A single glutamate stands out at this site, the only acidic residue in a patch of mostly aromatic and aliphatic side chains bordered by a basic loop. The target was an IrrE N-terminal-like domain-containing protein from Moorella, possibly just one domain of it, and the binder was a nanobody. All structures and outcomes here are model predictions, so experiments might show something different.

Target sequence: MQEYIIKAVNDLVKKYNTRDPLKLAECLGIKIFHYPFRKIKGMVLEFMGRKLIGINSSLPKAEQIIIVGHEIGHDQLSPAGLGYFFMVENTCIITGSEEYRANAFTAELLLAEERPRYGQTIEEFAAELGVPPELVKIKFIK

Starting nanobody: DVQLVESGGGLVQPGGSLRLSCAASESISDENIFAWYRQGPGEQRELVAVIISKDLPLYADSVKGRFTISRDNAKNMVYLLMSNLRPEDTAVYYCNRIDDDPWGQGTQVTVSS

The predicted pose of the binder on its target:
Amino acid sequence: MQEYIIKAVNDLVKKYNTRDPLKLAECLGIKIFHYPFRKIKGMVLEFMGRKLIGINSSLPKAEQIIIVGHEIGHDQLSPAGLGYFFMVENTCIITGSEEYRANAFTAELLLAEERPRYGQTIEEFAAELGVPPELVKIKFIK
Amino acid sequence: DVQLVESGGGLVQPGGSLRLSCAASESISDENIFAWYRQGPGEQRELVAVIISKDLPLYADSVKGRFTISRDNAKNMVYLLMSNLRPEDTAVYYCNRIDDDPWGQGTQVTVSS
Repeated sequence: MQEYIIKAVNDLVKKYNTRDPLKLAECLGIKIFHYPFRKIKGMVLEFMGRKLIGINSSLPKAEQIIIVGHEIGHDQLSPAGLGYFFMVENTCIITGSEEYRANAFTAELLLAEERPRYGQTIEEFAAELGVPPELVKIKFIK
Repeated sequence: DVQLVESGGGLVQPGGSLRLSCAASESISDENIFAWYRQGPGEQRELVAVIISKDLPLYADSVKGRFTISRDNAKNMVYLLMSNLRPEDTAVYYCNRIDDDPWGQGTQVTVSS
């Protein structure tokens, strides 16, 4: 995982004293709305200082929280001084892509203080934490 | 899935105005989220305007104050009123419902210098 992503997460956690994506969104002035999207898991956009995250209300609550972390990752790692818009449909990620970076942000945010037990598989650890195995792989497997 | 057909593009002088239309193939409601995107030559498609619910329009900085997104659910239409057009607004404009995959053909807007 690239160092600038780790730094971005650490700076936020230091500033706001939380790893909870919902509390972070509130601290960042990001408004959240819920909508029963058919195809996407979530979206984020920024226009003229207004920031919105849309969350697919049809997803399990644990996944909704992960999508909030993912959309905060897009917001924090995007260098654009103009408006932006991201939608998430799936977790098929190319290393170095915008989606990979947002997932890496989320993995660091949620998993930096977690450690697998000896002999625990990726799938077992992910299930215990209620996160996709892909986030565990990003954090713990190079 | 809804099919969306863009129209109303054309050639216009700088400072001119155009109204783009987006016709939906099925009924639309205030709960649907629509956006206009544009793609200039050799550029990636970029978001121009979004209408979230019936009363929350949002705009890119480059068009704020010049463009107005609106909707008419009774007519299954979404609109983009473009005013004070600039050469950098030259692009193919696309309408899409958020959470919907198929892009239409788009409508060409050309602002001649």

Residues are numbered sequentially along each chain, not by an antibody scheme.

## P57I

The first mutant carried P57I in CDR2. The starting design could not be placed reliably on the target, so Pro57 had no known contacts. Predicted binding was essentially unchanged, and the substitution was dropped. Ile57 only grazed the target's Phe47.

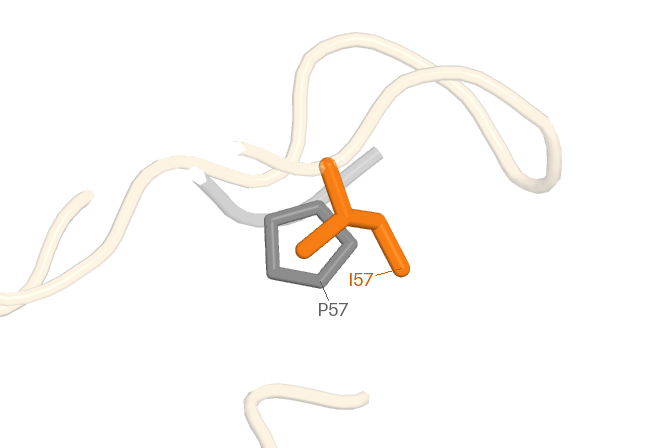
P57I, with no target residue near enough to draw; close-ups show the old side chain in gray, the new in orange and target residues in blue. Throughout, dashed lines are the polar contacts of just the one model drawn; the description keeps to bonds found in a majority of the models.

## N32H

N32H replaced a CDR1 asparagine with no established partner. The mutant performed about as well as the start in silico and was set aside. Its placement remained uncertain.

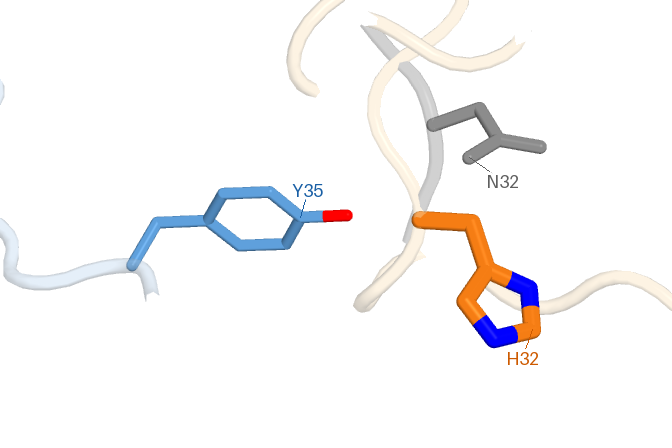
N32H with the target's Tyr35.

## D99T

D99T removed a negative charge from CDR3, whose contacts were still unknown. It was predicted to impair binding. With no dependable pose, the cause was unclear.

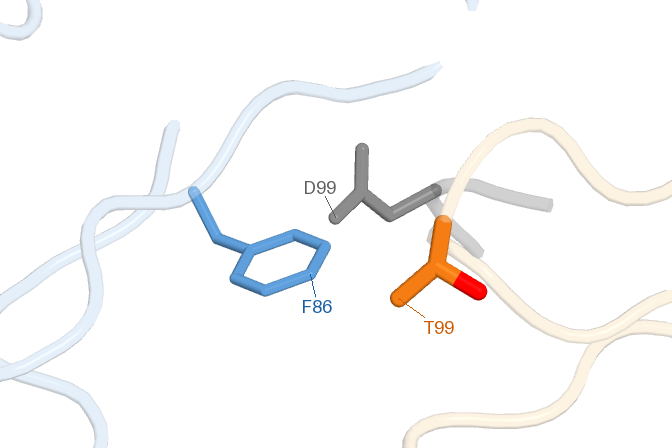
D99T with the target's Phe86, the old binder overlaid on the new pose.

## I33T + D100N

I33T + D100N made a CDR1 position polar and neutralized one in CDR3, neither with defined contacts. The pair underperformed in silico. No reliable pose emerged, and the two effects could not be separated.

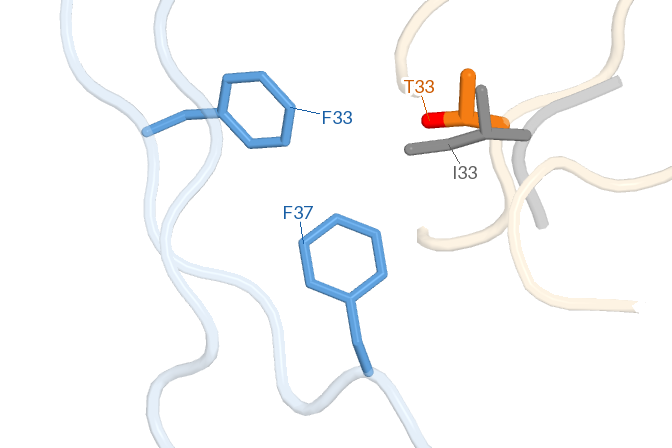
I33T with the target's Phe33 and Phe37.

## E31R + D99E

E31R + D99E reversed a CDR1 charge and lengthened a CDR3 acid, again without known partners. This mutant was expected to be a weaker binder. It too lacked a settled pose to explain why.

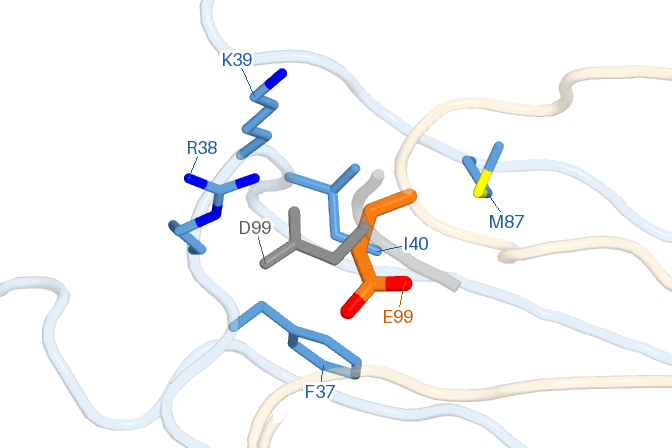
D99E with the target's Phe37, Arg38, Lys39, Ile40 and Met87.

## I52F

I52F put an aromatic ring in CDR2, where Ile52 had no assigned contacts. The model predicted impaired binding but gave no trustworthy placement, so the start remained the current lead.

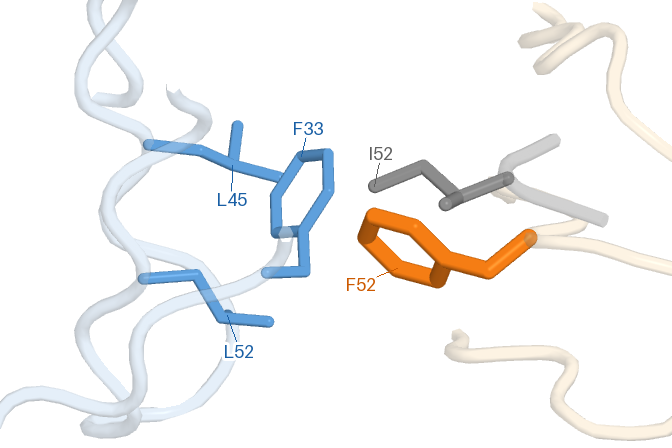
I52F with the target's Phe33, Leu45 and Leu52.

## N32T

N32T swapped the still unplaced Asn32 for threonine. It outperformed the start in silico and became the current lead. The nanobody now had a credible pose, with Thr32 brushing the target's Tyr35. So light a contact hardly explains the gain; the small, branched side chain may have helped shape CDR1.

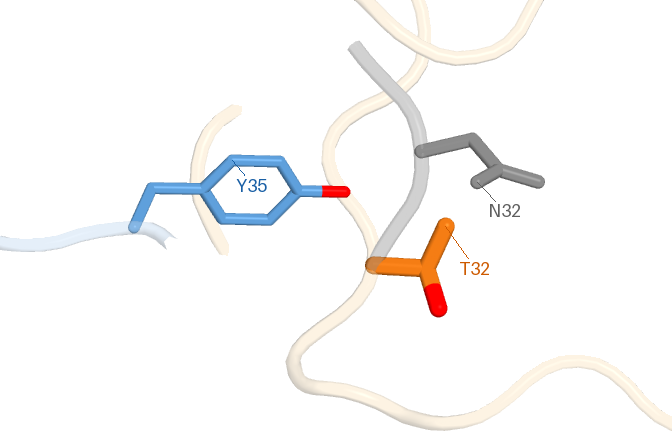
N32T with the target's Tyr35.

## D100F

D100F replaced a CDR3 aspartate that formed a salt bridge with the target's Arg38. The mutant was expected to bind more weakly, and its pose became uncertain. Phenylalanine cannot supply the complementary charge, which probably helped locate the loop.

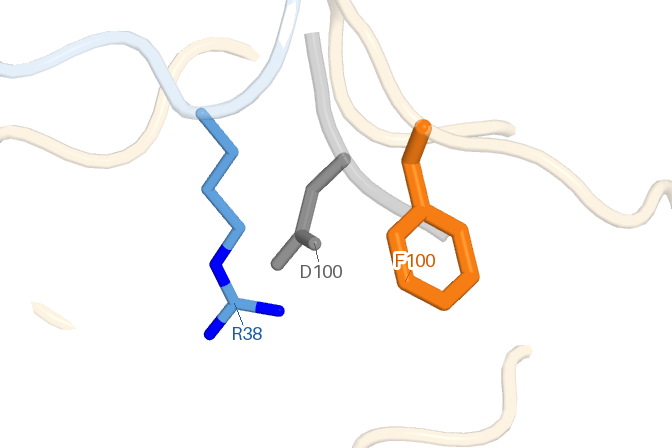
D100F with the target's Arg38.

## L58S

L58S shrank a CDR2 leucine that lay against the target's Leu45, Phe47 and Leu52. It was predicted to improve binding greatly and joined the current lead.

The nanobody shifted, and Ser58 formed a hydrogen bond to the backbone of the target's Glu46. Binder Ile52 now met Leu45, while binder Leu56 and Pro57 met Phe47; binder Lys64 lost contact with the target's Met48. Leucine had looked well matched to this hydrophobic patch, but its bulk may have kept the rest of CDR2 from settling in.

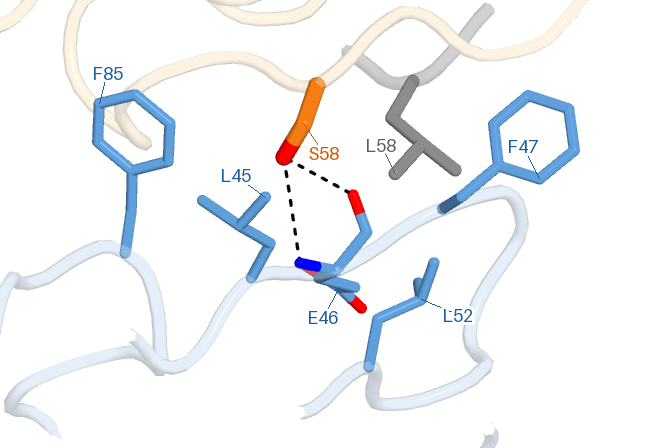
L58S with the target's Leu45, Glu46, Phe47, Leu52 and Phe85.

## I33R + D100Q

I33R + D100Q altered two contact residues. Ile33 rested on the target's Phe33 and Tyr35, with a backbone hydrogen bond to Tyr35, and Asp100 paired with Arg38. The mutant underperformed badly in silico and had no reliable pose. Either a charge on the aromatic patch or the missing salt bridge could have been responsible.

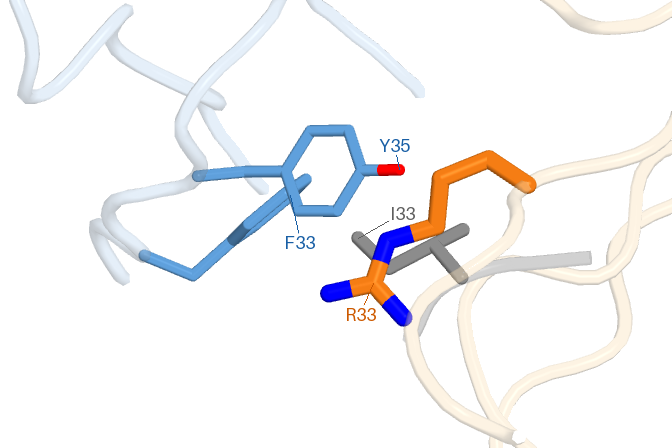
I33R with the target's Phe33 and Tyr35.

## P57I in the shifted pose

P57I returned, now that Pro57 leaned on the target's Phe47. Predicted binding hardly moved, and the current lead stayed. Ile57 only skimmed Glu46 and Phe47. Binder Leu56 gained the target's Leu52 while binder Ile52 lost Leu45, apparently an even trade.

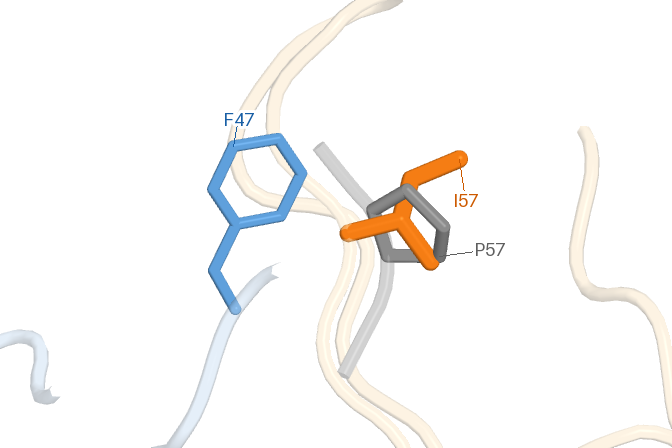
P57I with the target's Phe47.

## K54D + P57I

K54D + P57I combined that swap at the Phe47 contact with a charge reversal at CDR2's Lys54, which had no steady partner. This mutant was expected to be a stronger binder, and both substitutions were carried forward.

The packing changed as with P57I alone, and binder Asp61 no longer sat near the like-charged Glu46. Since P57I alone was neutral, K54D probably made the difference, at least in this pairing. Asp54 made no lasting contact either, so its effect may have been indirect.

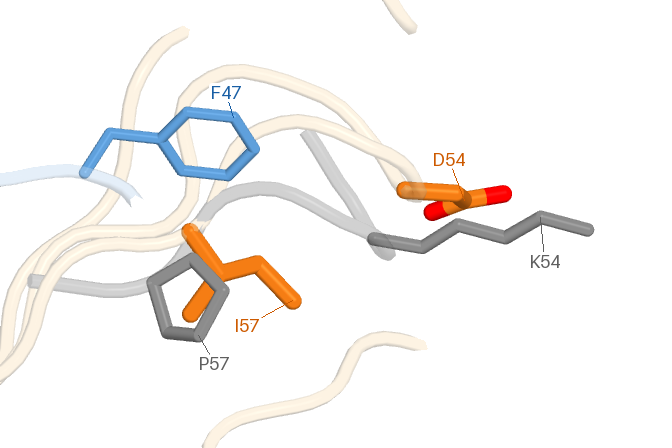
K54D + P57I with the target's Phe47.

## S58M

S58M enlarged Ser58, which by now nestled against the target's Leu45 and Phe85 while bonding to the Glu46 backbone. A large loss of binding was predicted.

Met58 reached Leu45, Phe47 and Leu52, but the hydrogen bond vanished and the pose moved. Binder Val50, Leu56 and Ala60 lost their respective contacts with Leu45, Phe47 and Phe85, although Asp101 gained one with the target's Lys39. One bulky side chain seemed to displace several useful neighbors.

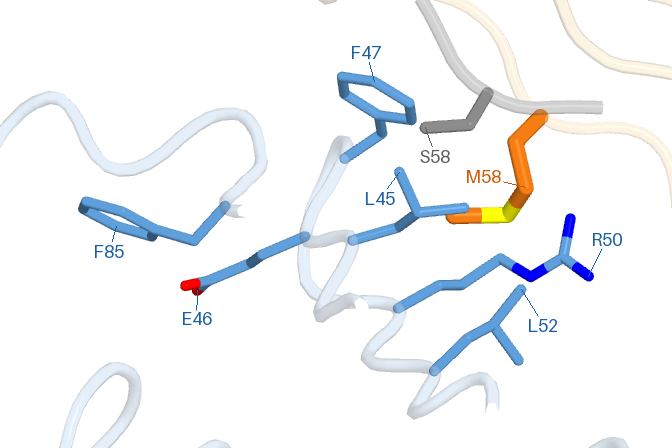
S58M with the target's Leu45, Glu46, Phe47, Arg50, Leu52 and Phe85.

## S58R + D99Y

S58R + D99Y replaced both the serine at the Glu46 backbone and Asp99. That aspartate lay against the target's Phe37, Lys39 and Ile40 and hydrogen-bonded to the backbone of Arg38, Lys39 and Ile40. The mutant was expected to be a far weaker binder and could not be placed reliably. Either large side chain might have disrupted a snug polar contact.

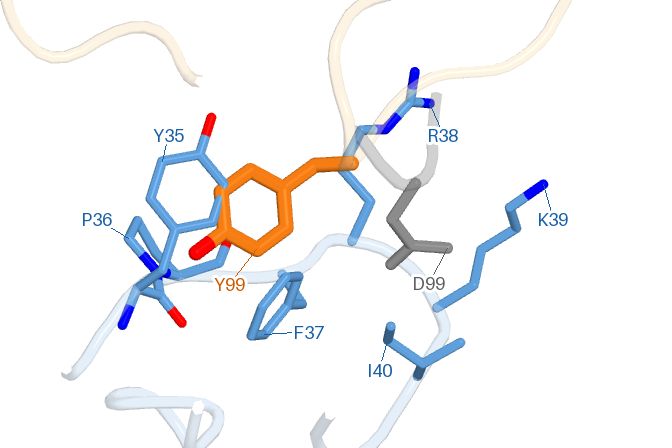
D99Y with the target's Tyr35 through Ile40, the mutant overlaid on the earlier pose.

## I33P + Y59R

I33P + Y59R changed Ile33, on the target's Phe33 and Tyr35, and CDR2's Tyr59, which grazed Phe85. Together they were predicted to impair binding severely.

Pro33 still touched Tyr35 but lost Phe33 and the backbone hydrogen bond, which proline, lacking an amide hydrogen, cannot donate. Arg59 found no steady partner. Binder Ala60 and Ile98 left Phe85 and Tyr35 respectively, and Asp61 again approached Glu46. Both substitutions may have contributed.

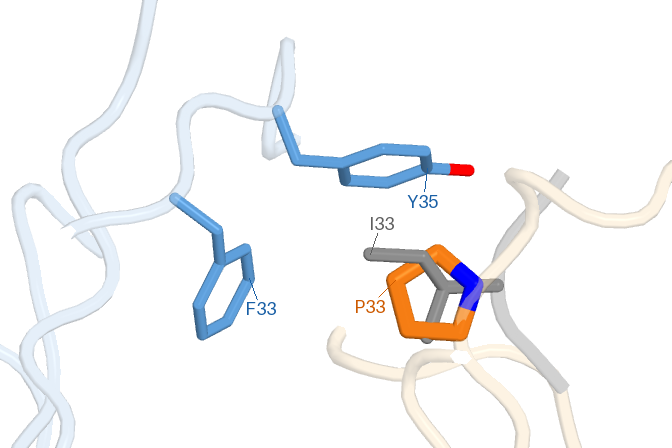
I33P with the target's Phe33 and Tyr35.

## V50W

V50W enlarged a CDR2 valine that sat against the target's Leu45. It underperformed the current lead by a wide margin in silico, leaving no dependable pose. Tryptophan was probably too big for the space.

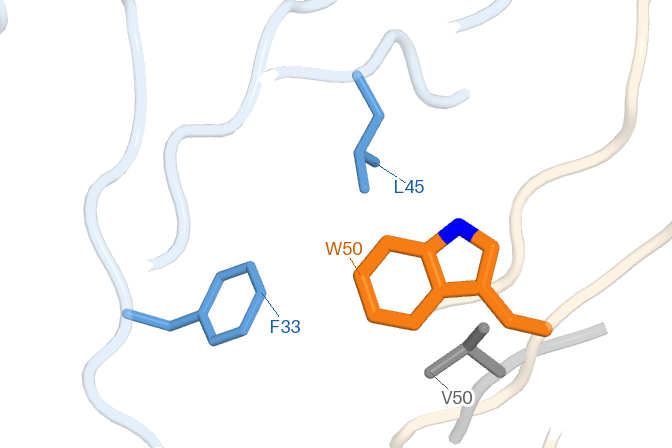
V50W with the target's Phe33 and Leu45.

## D99L

D99L changed only the aspartate bonded to the backbone of the target's basic loop. Predicted binding fell sharply, and the pose became uncertain. Leucine is similar in size, but its side chain cannot accept hydrogen bonds. Since threonine also fared worse, as did mutants containing glutamate or tyrosine here, the loop likely favors a short carboxylate.

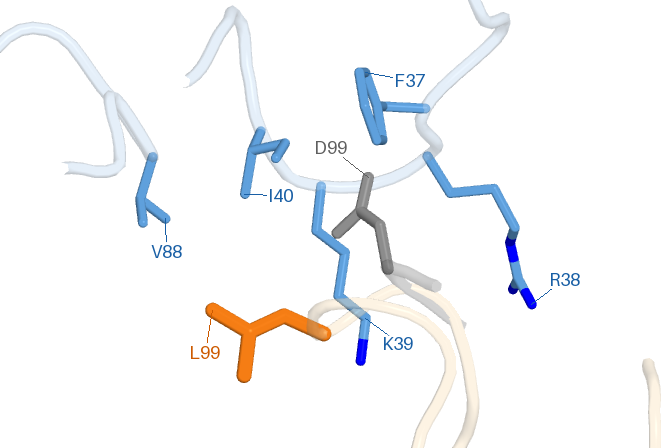
D99L with the target's Phe37, Arg38, Lys39, Ile40 and Val88.

## S58L

S58L restored the original leucine in place of the serine bonded to the Glu46 backbone. The mutant was expected to be a much weaker binder. Like methionine, Leu58 contacted the target's Leu45, Phe47 and Leu52 while the pose shifted and binder Val50, Leu56 and Ala60 lost their packing. Bulk and the missing hydrogen bond were again the likely causes.

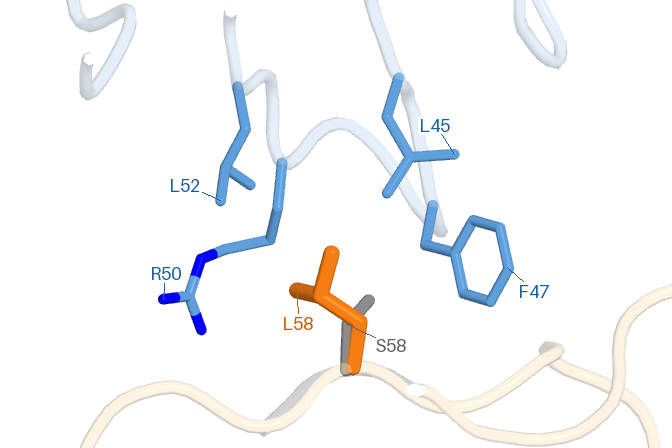
S58L with the target's Leu45, Phe47, Arg50 and Leu52, the old binder overlaid on the new pose.

## What the target wants

The best design carried N32T + K54D + P57I + L58S. It was predicted to bind far better than the start, with moderate confidence in the interface.

Final nanobody: DVQLVESGGGLVQPGGSLRLSCAASESISDETIFAWYRQGPGEQRELVAVIISDDLISYADSVKGRFTISRDNAKNMVYLLMSNLRPEDTAVYYCNRIDDDPWGQGTQVTVSS

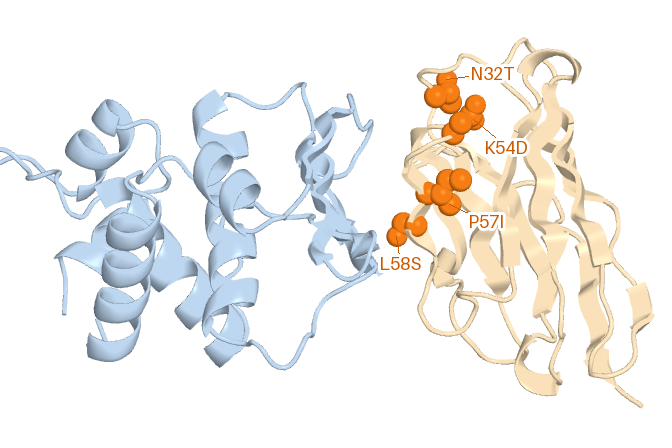
The final complex, with the target in pale blue, the binder in pale orange and the substituted side chains as orange spheres.

The predictions favor two polar anchors on the target's backbone: a small serine at binder position 58 for Glu46, and an aspartate at 99 for the Arg38 to Ile40 loop. They also favor an acid at 100 to pair with Arg38. Binder Asp101 and Lys64 added modelled salt bridges to Lys39 and Glu46, though neither was varied.

Around these anchors, aliphatic side chains covered the target's hydrophobic surface: binder Ile33 and Ile52 on Phe33, Ile98 on Tyr35, Phe37 and Met43, Val50 on Leu45, Leu56 on Phe47 and Leu52, and Leu47 and Ala60 on Phe85. Threonine at 32 and, in combination with Ile57, aspartate at 54 were favored for reasons the contacts left unclear.

The predictions argue against bulk at 50, 52 or 58 and against removing the acids at 99 and 100. Ile33 is probably best kept too, although it was only changed in pairs.